# A nanobody against a bacterial adenine-specific DNA-methyltransferase

The target is a bacterial protein annotated as an adenine-specific DNA-methyltransferase, possibly a single domain of it. The site combines beta strands with neighboring helices.

Target sequence: MKRTNTELARNLRREQTPAERLLWNHLNAKQLGSLKFRRQHPIGDYIVDFVCPAKLLIIELDGGQHDEANNRINDAQRAKVLEAMGYQVIRFWNSEVLQNPEGVILVIRQCLGFVE

Starting nanobody, 125 residues: QVQLVESGGGSVQAGGSLRLSCAASGSISDIKWMGWFRQAPGKEREGVAALLTGLSYKYYADSVKGRFTVSLDNAKNTVYLQMNSLKPEDTALYYCAAREDTYLSVGIPSLYDYWGQGTQVTVSA

A model of the two together, with the target as the first chain:
Amino acid sequence: MKRTNTELARNLRREQTPAERLLWNHLNAKQLGSLKFRRQHPIGDYIVDFVCPAKLLIIELDGGQHDEANNRINDAQRAKVLEAMGYQVIRFWNSEVLQNPEGVILVIRQCLGFVE
Amino acid sequence: QVQLVESGGGSVQAGGSLRLSCAASGSISDIKWMGWFRQAPGKEREGVAALLTGLSYKYYADSVKGRFTVSLDNAKNTVYLQMNSLKPEDTALYYCAAREDTYLSVGIPSLYDYWGQGTQVTVSA
């Protein structure tokens, strides 16, 4: 009996990284085609960084290249589970978001079905 | 479990054009990036052009922007590289490559899971 619903919810809402804040600044308030995004959202057994439920698009930001082989295996397994639930999963490095936000947004817009 | 087979290499004069093809087979439904690398003698393998499968997003190295076009024929599972206005500096062994993740670090060879055997492109002055 060491956790409350408040403590569990607090554990689900971690502080966002600079890359997550930058991306959220482009996604929130229906800025992309009036589509709503949610952040830190539970789907199945996972908490995803961003999701657009209307388009079944999940966006994940990854910060470290530490232990990249294990991270790639775990990320692939996570992606397969989420894809089996009907989602499209795309991933970016935090550094890609910070250094190339225009490229990241272009990919996201195309995943949402915008013609470029 | 994914096989990539290149074709279309050859010799041309500077200013000419070539079209490379890369036919993919096997377990291709998991492939997210397909594209082209090249390696000139004595140089490191470098990314040239790539695309996300199922999307219209495309990557080009600065050295080829405006001259090269990457495209995918989903029905044939074939990626193409149309190379126009070729320069002697484009001479290299060209490789088709594919990977199963969506990271934008497109030009890093170690991130690609599958490779073709390469096709030679030679551009004479």

All structures and binding effects here are computed, and none has been tested experimentally. Numbering is sequential along each chain, without an antibody scheme. Each round mutates the incumbent, the best nanobody so far.

## CDR3 and the flanking loops

Round 1 makes S105T in CDR3, which is predicted to benefit binding. The starting nanobody has no reliable pose, whereas Thr105 hydrogen-bonds to target Glu96 through both backbone and side chain. Threonine keeps serine's hydroxyl, and its branching may steady the loop. The variant becomes the incumbent.

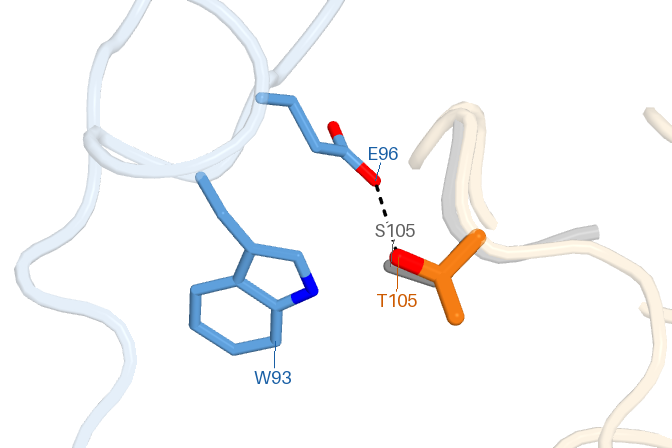
S105T beside target Trp93 and Glu96, with the old side chain gray, the new one orange and target residues blue. Only one of the repeated predictions is pictured each time, with dashes for its possible hydrogen bonds; only those that persist from model to model count as bonds in the text.

In round 2, D30F+L55Q+L104G seems, as modeled, to bind far less strongly than the incumbent. No dependable pose remains. Binder Leu55 had rested against target Gln110 and Cys111, and Leu104 against target Phe92, Glu96, Gly103 and Val104, while Asp30 only grazed target Lys80. Losing two hydrophobic side chains is a plausible cause.

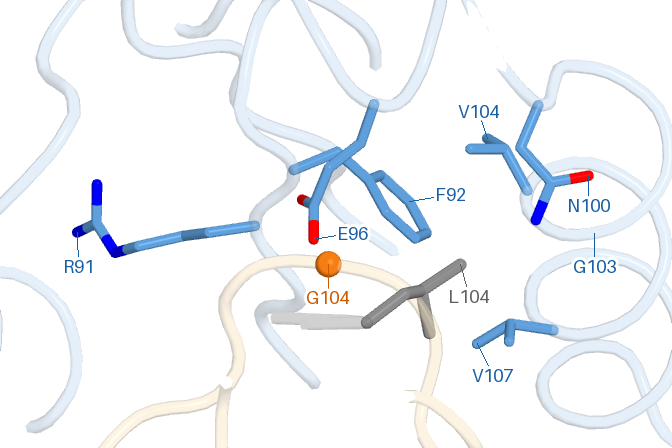
L104G with target Phe92, Glu96, Gly103 and Val104.

Round 3 builds L104Y+V106P, predicted to be the stronger binder, and both mutations are kept. The pose shifts: binder Tyr104 lies against target Phe92 and Val107 and makes a backbone-to-backbone hydrogen bond with target Arg91. Binder Lys32 gains a salt bridge to target Glu83, and Leu55 trades target Gln110 for Leu57 and Gln88. Position 106 has no steady contact before or after, though proline could stiffen the loop.

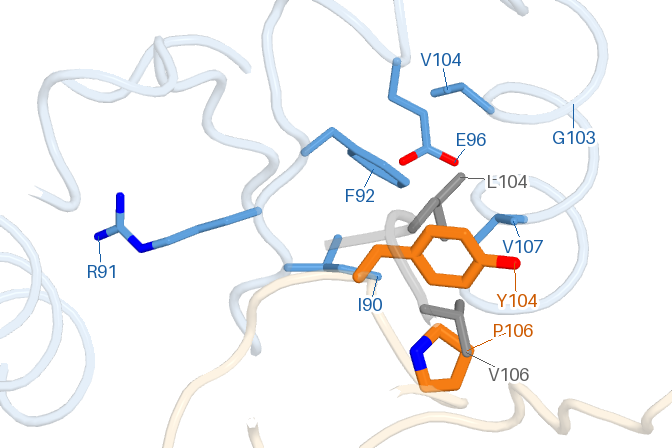
L104Y+V106P with target Arg91, Phe92 and Val107.

Round 4 tries K58R+D101E+T102D, predicted to be very harmful. The complex no longer settles into a credible arrangement. Binder Lys58 had a backbone hydrogen bond to target Gln110, Asp101 a salt bridge to target Arg72, and Thr102 contacts with target Val89 and the Arg91 backbone. Placing a carboxylate beside valine may be costly, but no mutation is isolated.

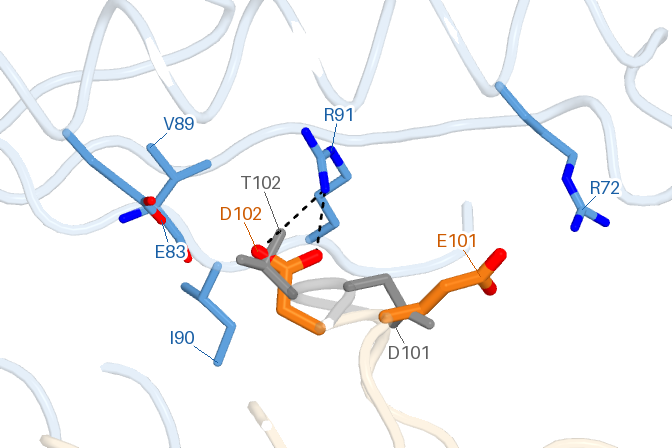
D101E+T102D with target Arg72, Val89 and Arg91.

## CDR1 and CDR2 around target Glu83 and Cys111

In round 5, K32M+L55F is expected to bind far more weakly than the incumbent. Its placement becomes uncertain. Methionine cannot reproduce binder Lys32's salt bridge to target Glu83, and phenylalanine may crowd the space Leu55 occupied among target Leu57, Gln88 and Cys111.

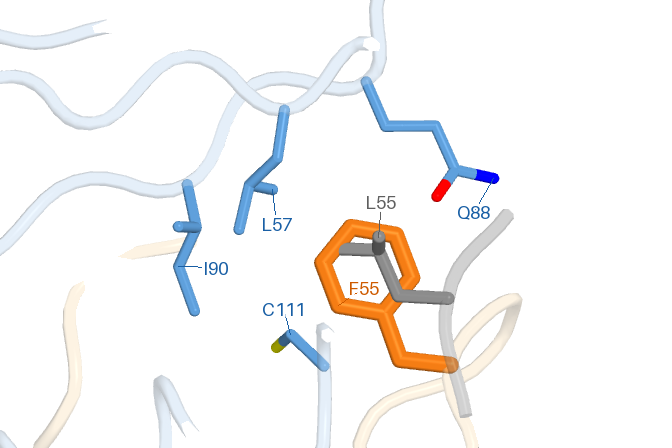
L55F with target Leu57, Gln88 and Cys111.

Round 6 builds K32F+L52I, computed to be much the weaker binder. Again no reliable pose emerges. Binder Leu52 only brushed target Ile90 and Cys111, so the removal of Lys32's charge, shared with round 5, is the likelier explanation.

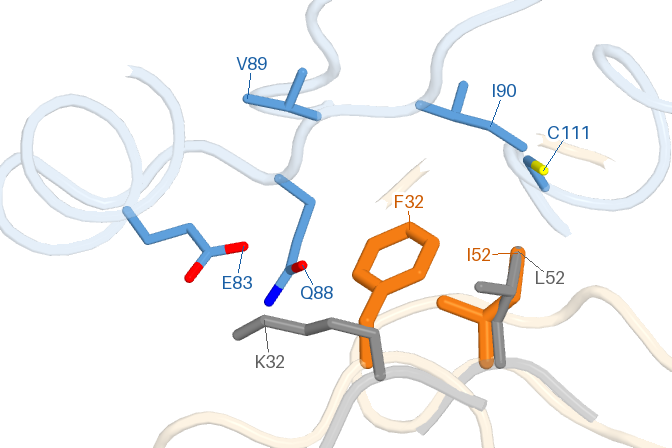
K32F+L52I with target Glu83, Ile90 and Cys111.

Round 7 introduces L52G+S56N, predicted to be beneficial, and the pair carries forward. Binder Ser56 had hydrogen-bonded to the backbone of target Gln110; Asn56 makes a backbone hydrogen bond to target Gln88 and leans on Cys111. Gly52 has no steady contact, while binder Leu55 moves from target Leu57 and Cys111 onto Ile90. Removing the side chain at 52 may let CDR2 reseat.

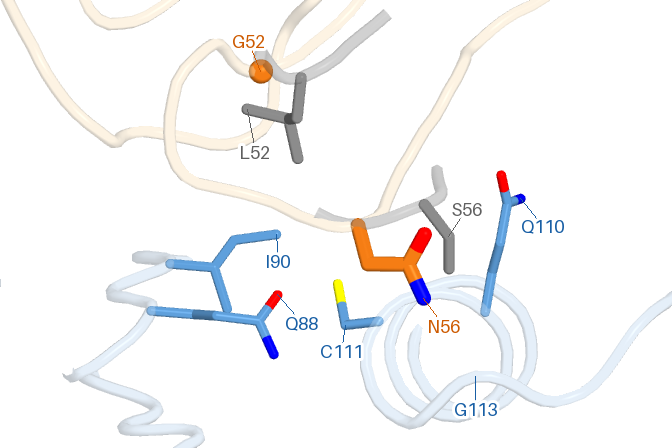
L52G+S56N with target Gln88, Ile90, Gln110 and Cys111.

## The helical flank and the central strand

In round 8, D30S+K58N+L111R appears in the models to bind more strongly, and becomes the incumbent. Binder Leu111 scarcely reached target Arg72; Arg111 forms a salt bridge with target Glu68 and packs against Trp93, despite sitting near Arg72's like charge. Binder Thr102 takes over hydrogen bonding to target Asp75 from Tyr103. Ser30 gives up a salt bridge to target Lys80, and Asn58 retains the backbone bond to target Gln110. Arginine's reach may help, though the three mutations share the credit.

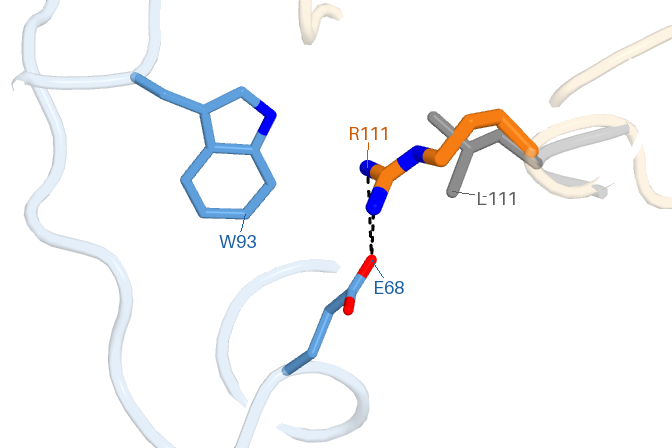
L111R with target Glu68 and Trp93.

Round 9 builds N56G+N58K+Y104L, by prediction much the weaker binder. No convincing pose survives. Binder Asn56 had bonded to target Gln88, Gln110 and Cys111, Asn58 to Gln110, and Tyr104 had covered target Ile90, Phe92 and Val107. Both CDR2 and CDR3 are disturbed, so this round cannot assign the damage.

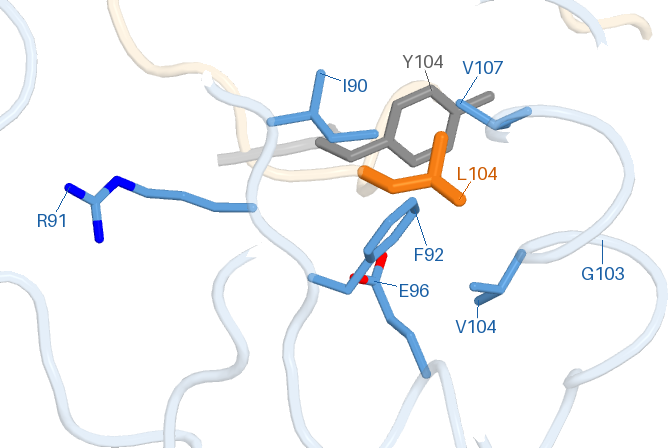
Y104L with target Ile90, Arg91, Phe92 and Val107.

Round 10 tests Y104A, which is predicted to harm binding. Alanine keeps the backbone bond to target Arg91 and touches Ile90 and Phe92, but no longer reaches Val107. Binder Asp101 also loses its packing against target Arg72. The ring probably fills space that a methyl group cannot.

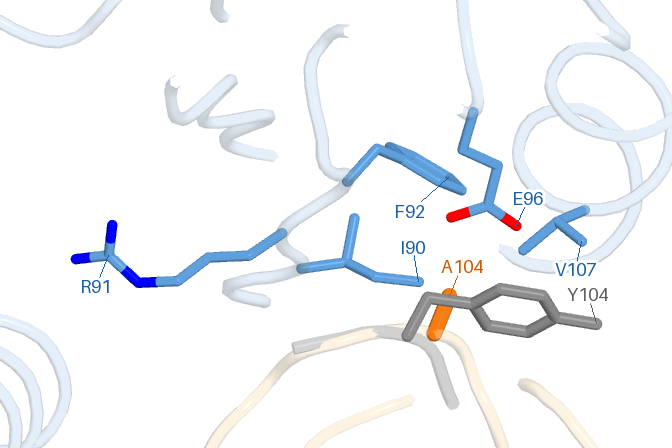
Y104A with target Ile90, Phe92 and Val107.

In round 11, Y104L alone is modeled as binding far less strongly than the incumbent. The pose dissolves, so this mutation could account for round 9. Since alanine does less damage, lost bulk is not the whole explanation. Branched leucine, accommodated in the earlier pose, may fit poorly against target Ile90 and Phe92 in this one.

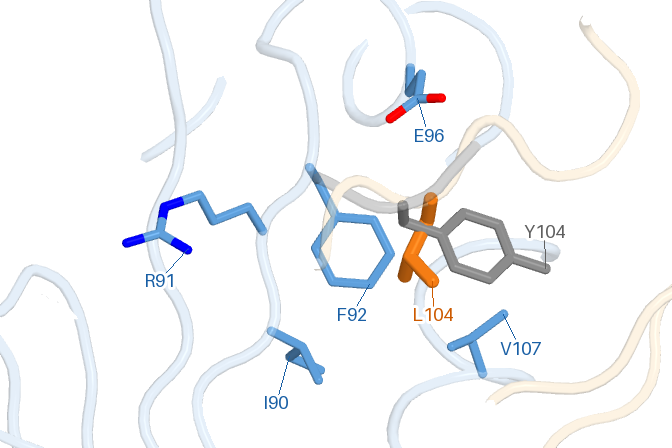
Y104L beside target Ile90, Phe92 and Val107.

Round 12 builds T105A, predicted to be neither stronger nor weaker, so threonine stays. Binder Thr105 now only skims target Trp93, and alanine has no steady contact. The Glu96 bonds of round 1 appear to belong to the earlier pose.

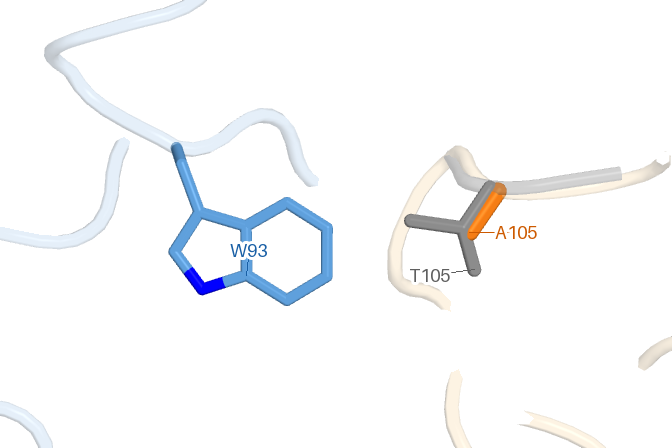
T105A with target Trp93.

Round 13 makes Y57F+Y104F, computed to be harmful. Binder Phe104 preserves tyrosine's contacts, while Phe57 keeps target Val107 and Gln110 but loses Cys111. Binder Arg111 switches its salt bridge from target Glu68 to Glu96. Neither removed hydroxyl had an evident hydrogen bond, so the contacts explain the decline only partly.

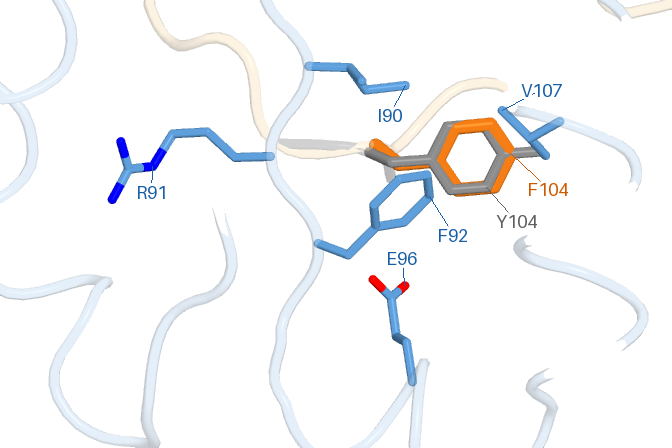
Y104F with target Ile90, Phe92 and Val107.

## Around target Arg72

In round 14, N58Y+D101S+D113A is expected to bind far less strongly. Binder Asp101 and Asp113 each had a salt bridge to target Arg72, and both are lost, as is binder Arg111's bridge to target Glu68. Tyr58 keeps the backbone bond to target Gln110. Leaving Arg72 without either acidic partner is the likely cost.

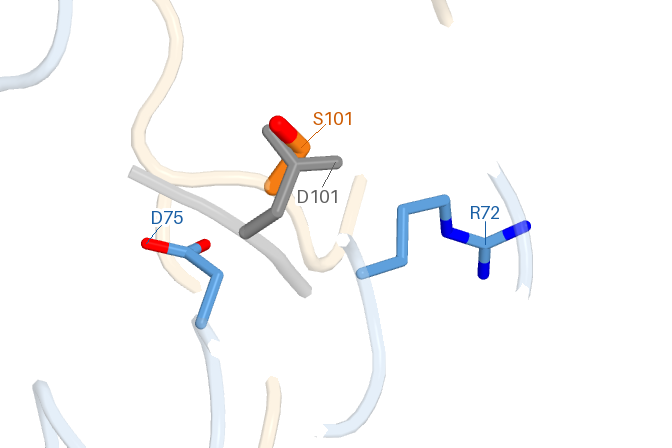
D101S with target Arg72 and Asp75.

Round 15 builds D113L, predicted to be about level with the incumbent, which stays. Binder Leu113 has no steady contact, and its predecessor's bridge to target Arg72 disappears along with binder Arg111's to target Glu68. Both bridges seem dispensable while binder Asp101 remains, which points toward D101S in round 14 without isolating it.

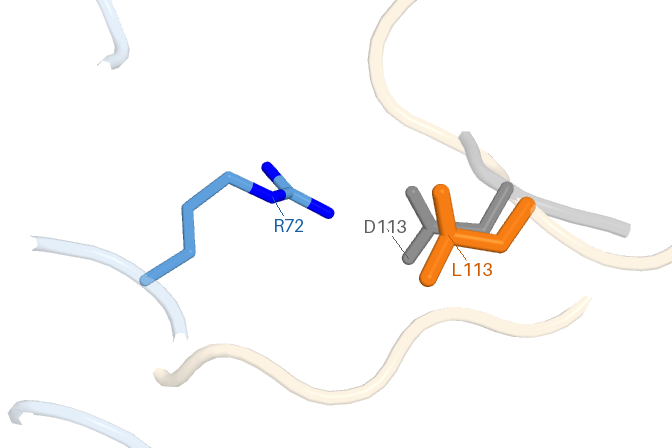
D113L with target Arg72.

## CDR2 and its surroundings

Round 16 tries N56P+Y57W, predicted to be severely harmful. The nanobody has no trustworthy placement. Proline lacks a backbone NH and asparagine's amide, which may break binder Asn56's hydrogen-bond network. Tryptophan may also be too large where Tyr57 met target Val107, Gln110 and Cys111.

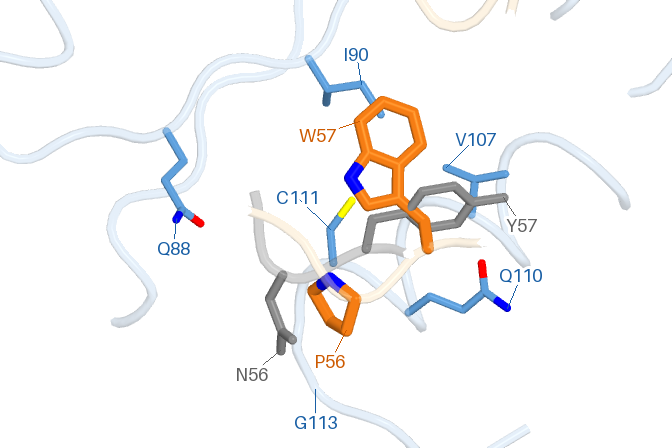
N56P+Y57W with target Gln88, Val107, Gln110 and Cys111.

In round 17, G54L+T105V seems in the models to bind about as strongly as the incumbent, and is not adopted. Binder Gly54 had grazed target Gln88, whereas Leu54 packs against target Glu83; Val105 sits more firmly on target Trp93 than threonine did. These added contacts bring no apparent net gain.

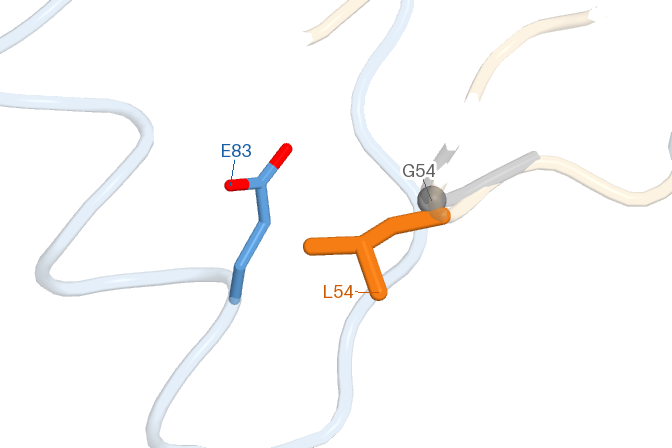
G54L with target Glu83.

Round 18 builds N56L+Y57A, computed to be the weaker binder by a wide margin. Binder Leu56 keeps the backbone bond to target Gln88 and the packing on Cys111, but loses the hydrogen bonds to Gln110 and Cys111. Ala57 hardly reaches the helix that tyrosine covered, and binder Thr102 loses its backbone bond to target Asp75. Polar anchoring and ring packing go together, and either could matter.

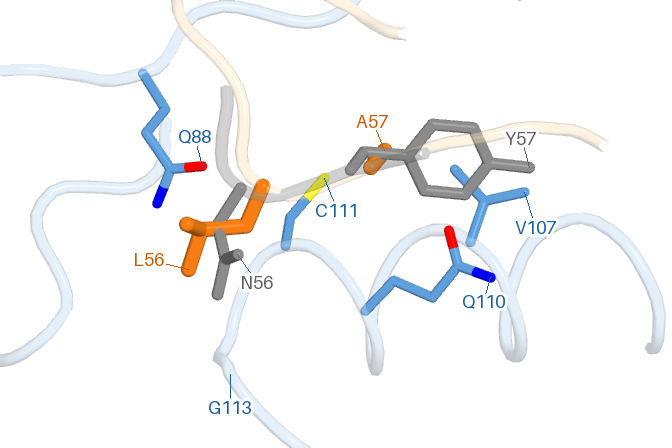
N56L+Y57A with target Gln88, Val107, Gln110 and Cys111.

## What the target wants

The best design is the round 8 incumbent, carrying D30S+L52G+S56N+K58N+L104Y+S105T+V106P+L111R. It has a confident modeled interface and is predicted to bind far better than the start.

Final sequence: QVQLVESGGGSVQAGGSLRLSCAASGSISSIKWMGWFRQAPGKEREGVAALGTGLNYNYYADSVKGRFTVSLDNAKNTVYLQMNSLKPEDTALYYCAAREDTYYTPGIPSRYDYWGQGTQVTVSA

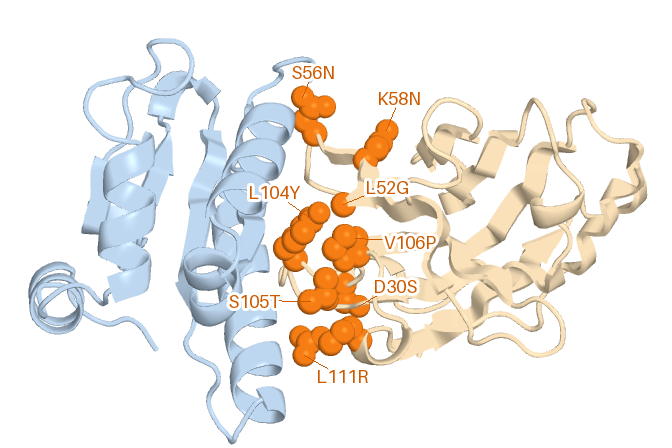
The whole final complex, target pale blue and nanobody pale orange, with side chains that differ from the start as orange spheres.

The predictions favor a CDR3 laid along the target's central strand, with binder Thr102 and Tyr104 bonding to the backbone of target Arg91. Tyrosine at binder position 104 has the clearest support, covering target Ile90, Phe92 and Val107. Binder Tyr103, never varied, hydrogen-bonds to target Asp62 and packs against Arg91 and Trp93.

In CDR2, the models favor Leu55 over target Gln88 to Ile90, a small amide at 56, and Tyr57 against the helix bearing target Val107, Gln110 and Cys111. They also favor binder Lys32 opposite target Glu83 and Asp101 opposite target Arg72. These preferences all rest on combined mutations, as does Arg111. Binder positions 54, 105 and 113 look tolerant.

On these predictions, avoid leucine or alanine at binder position 104, removing the charge at 32, stripping both acids from around target Arg72, and replacing Asn56 and Tyr57 together.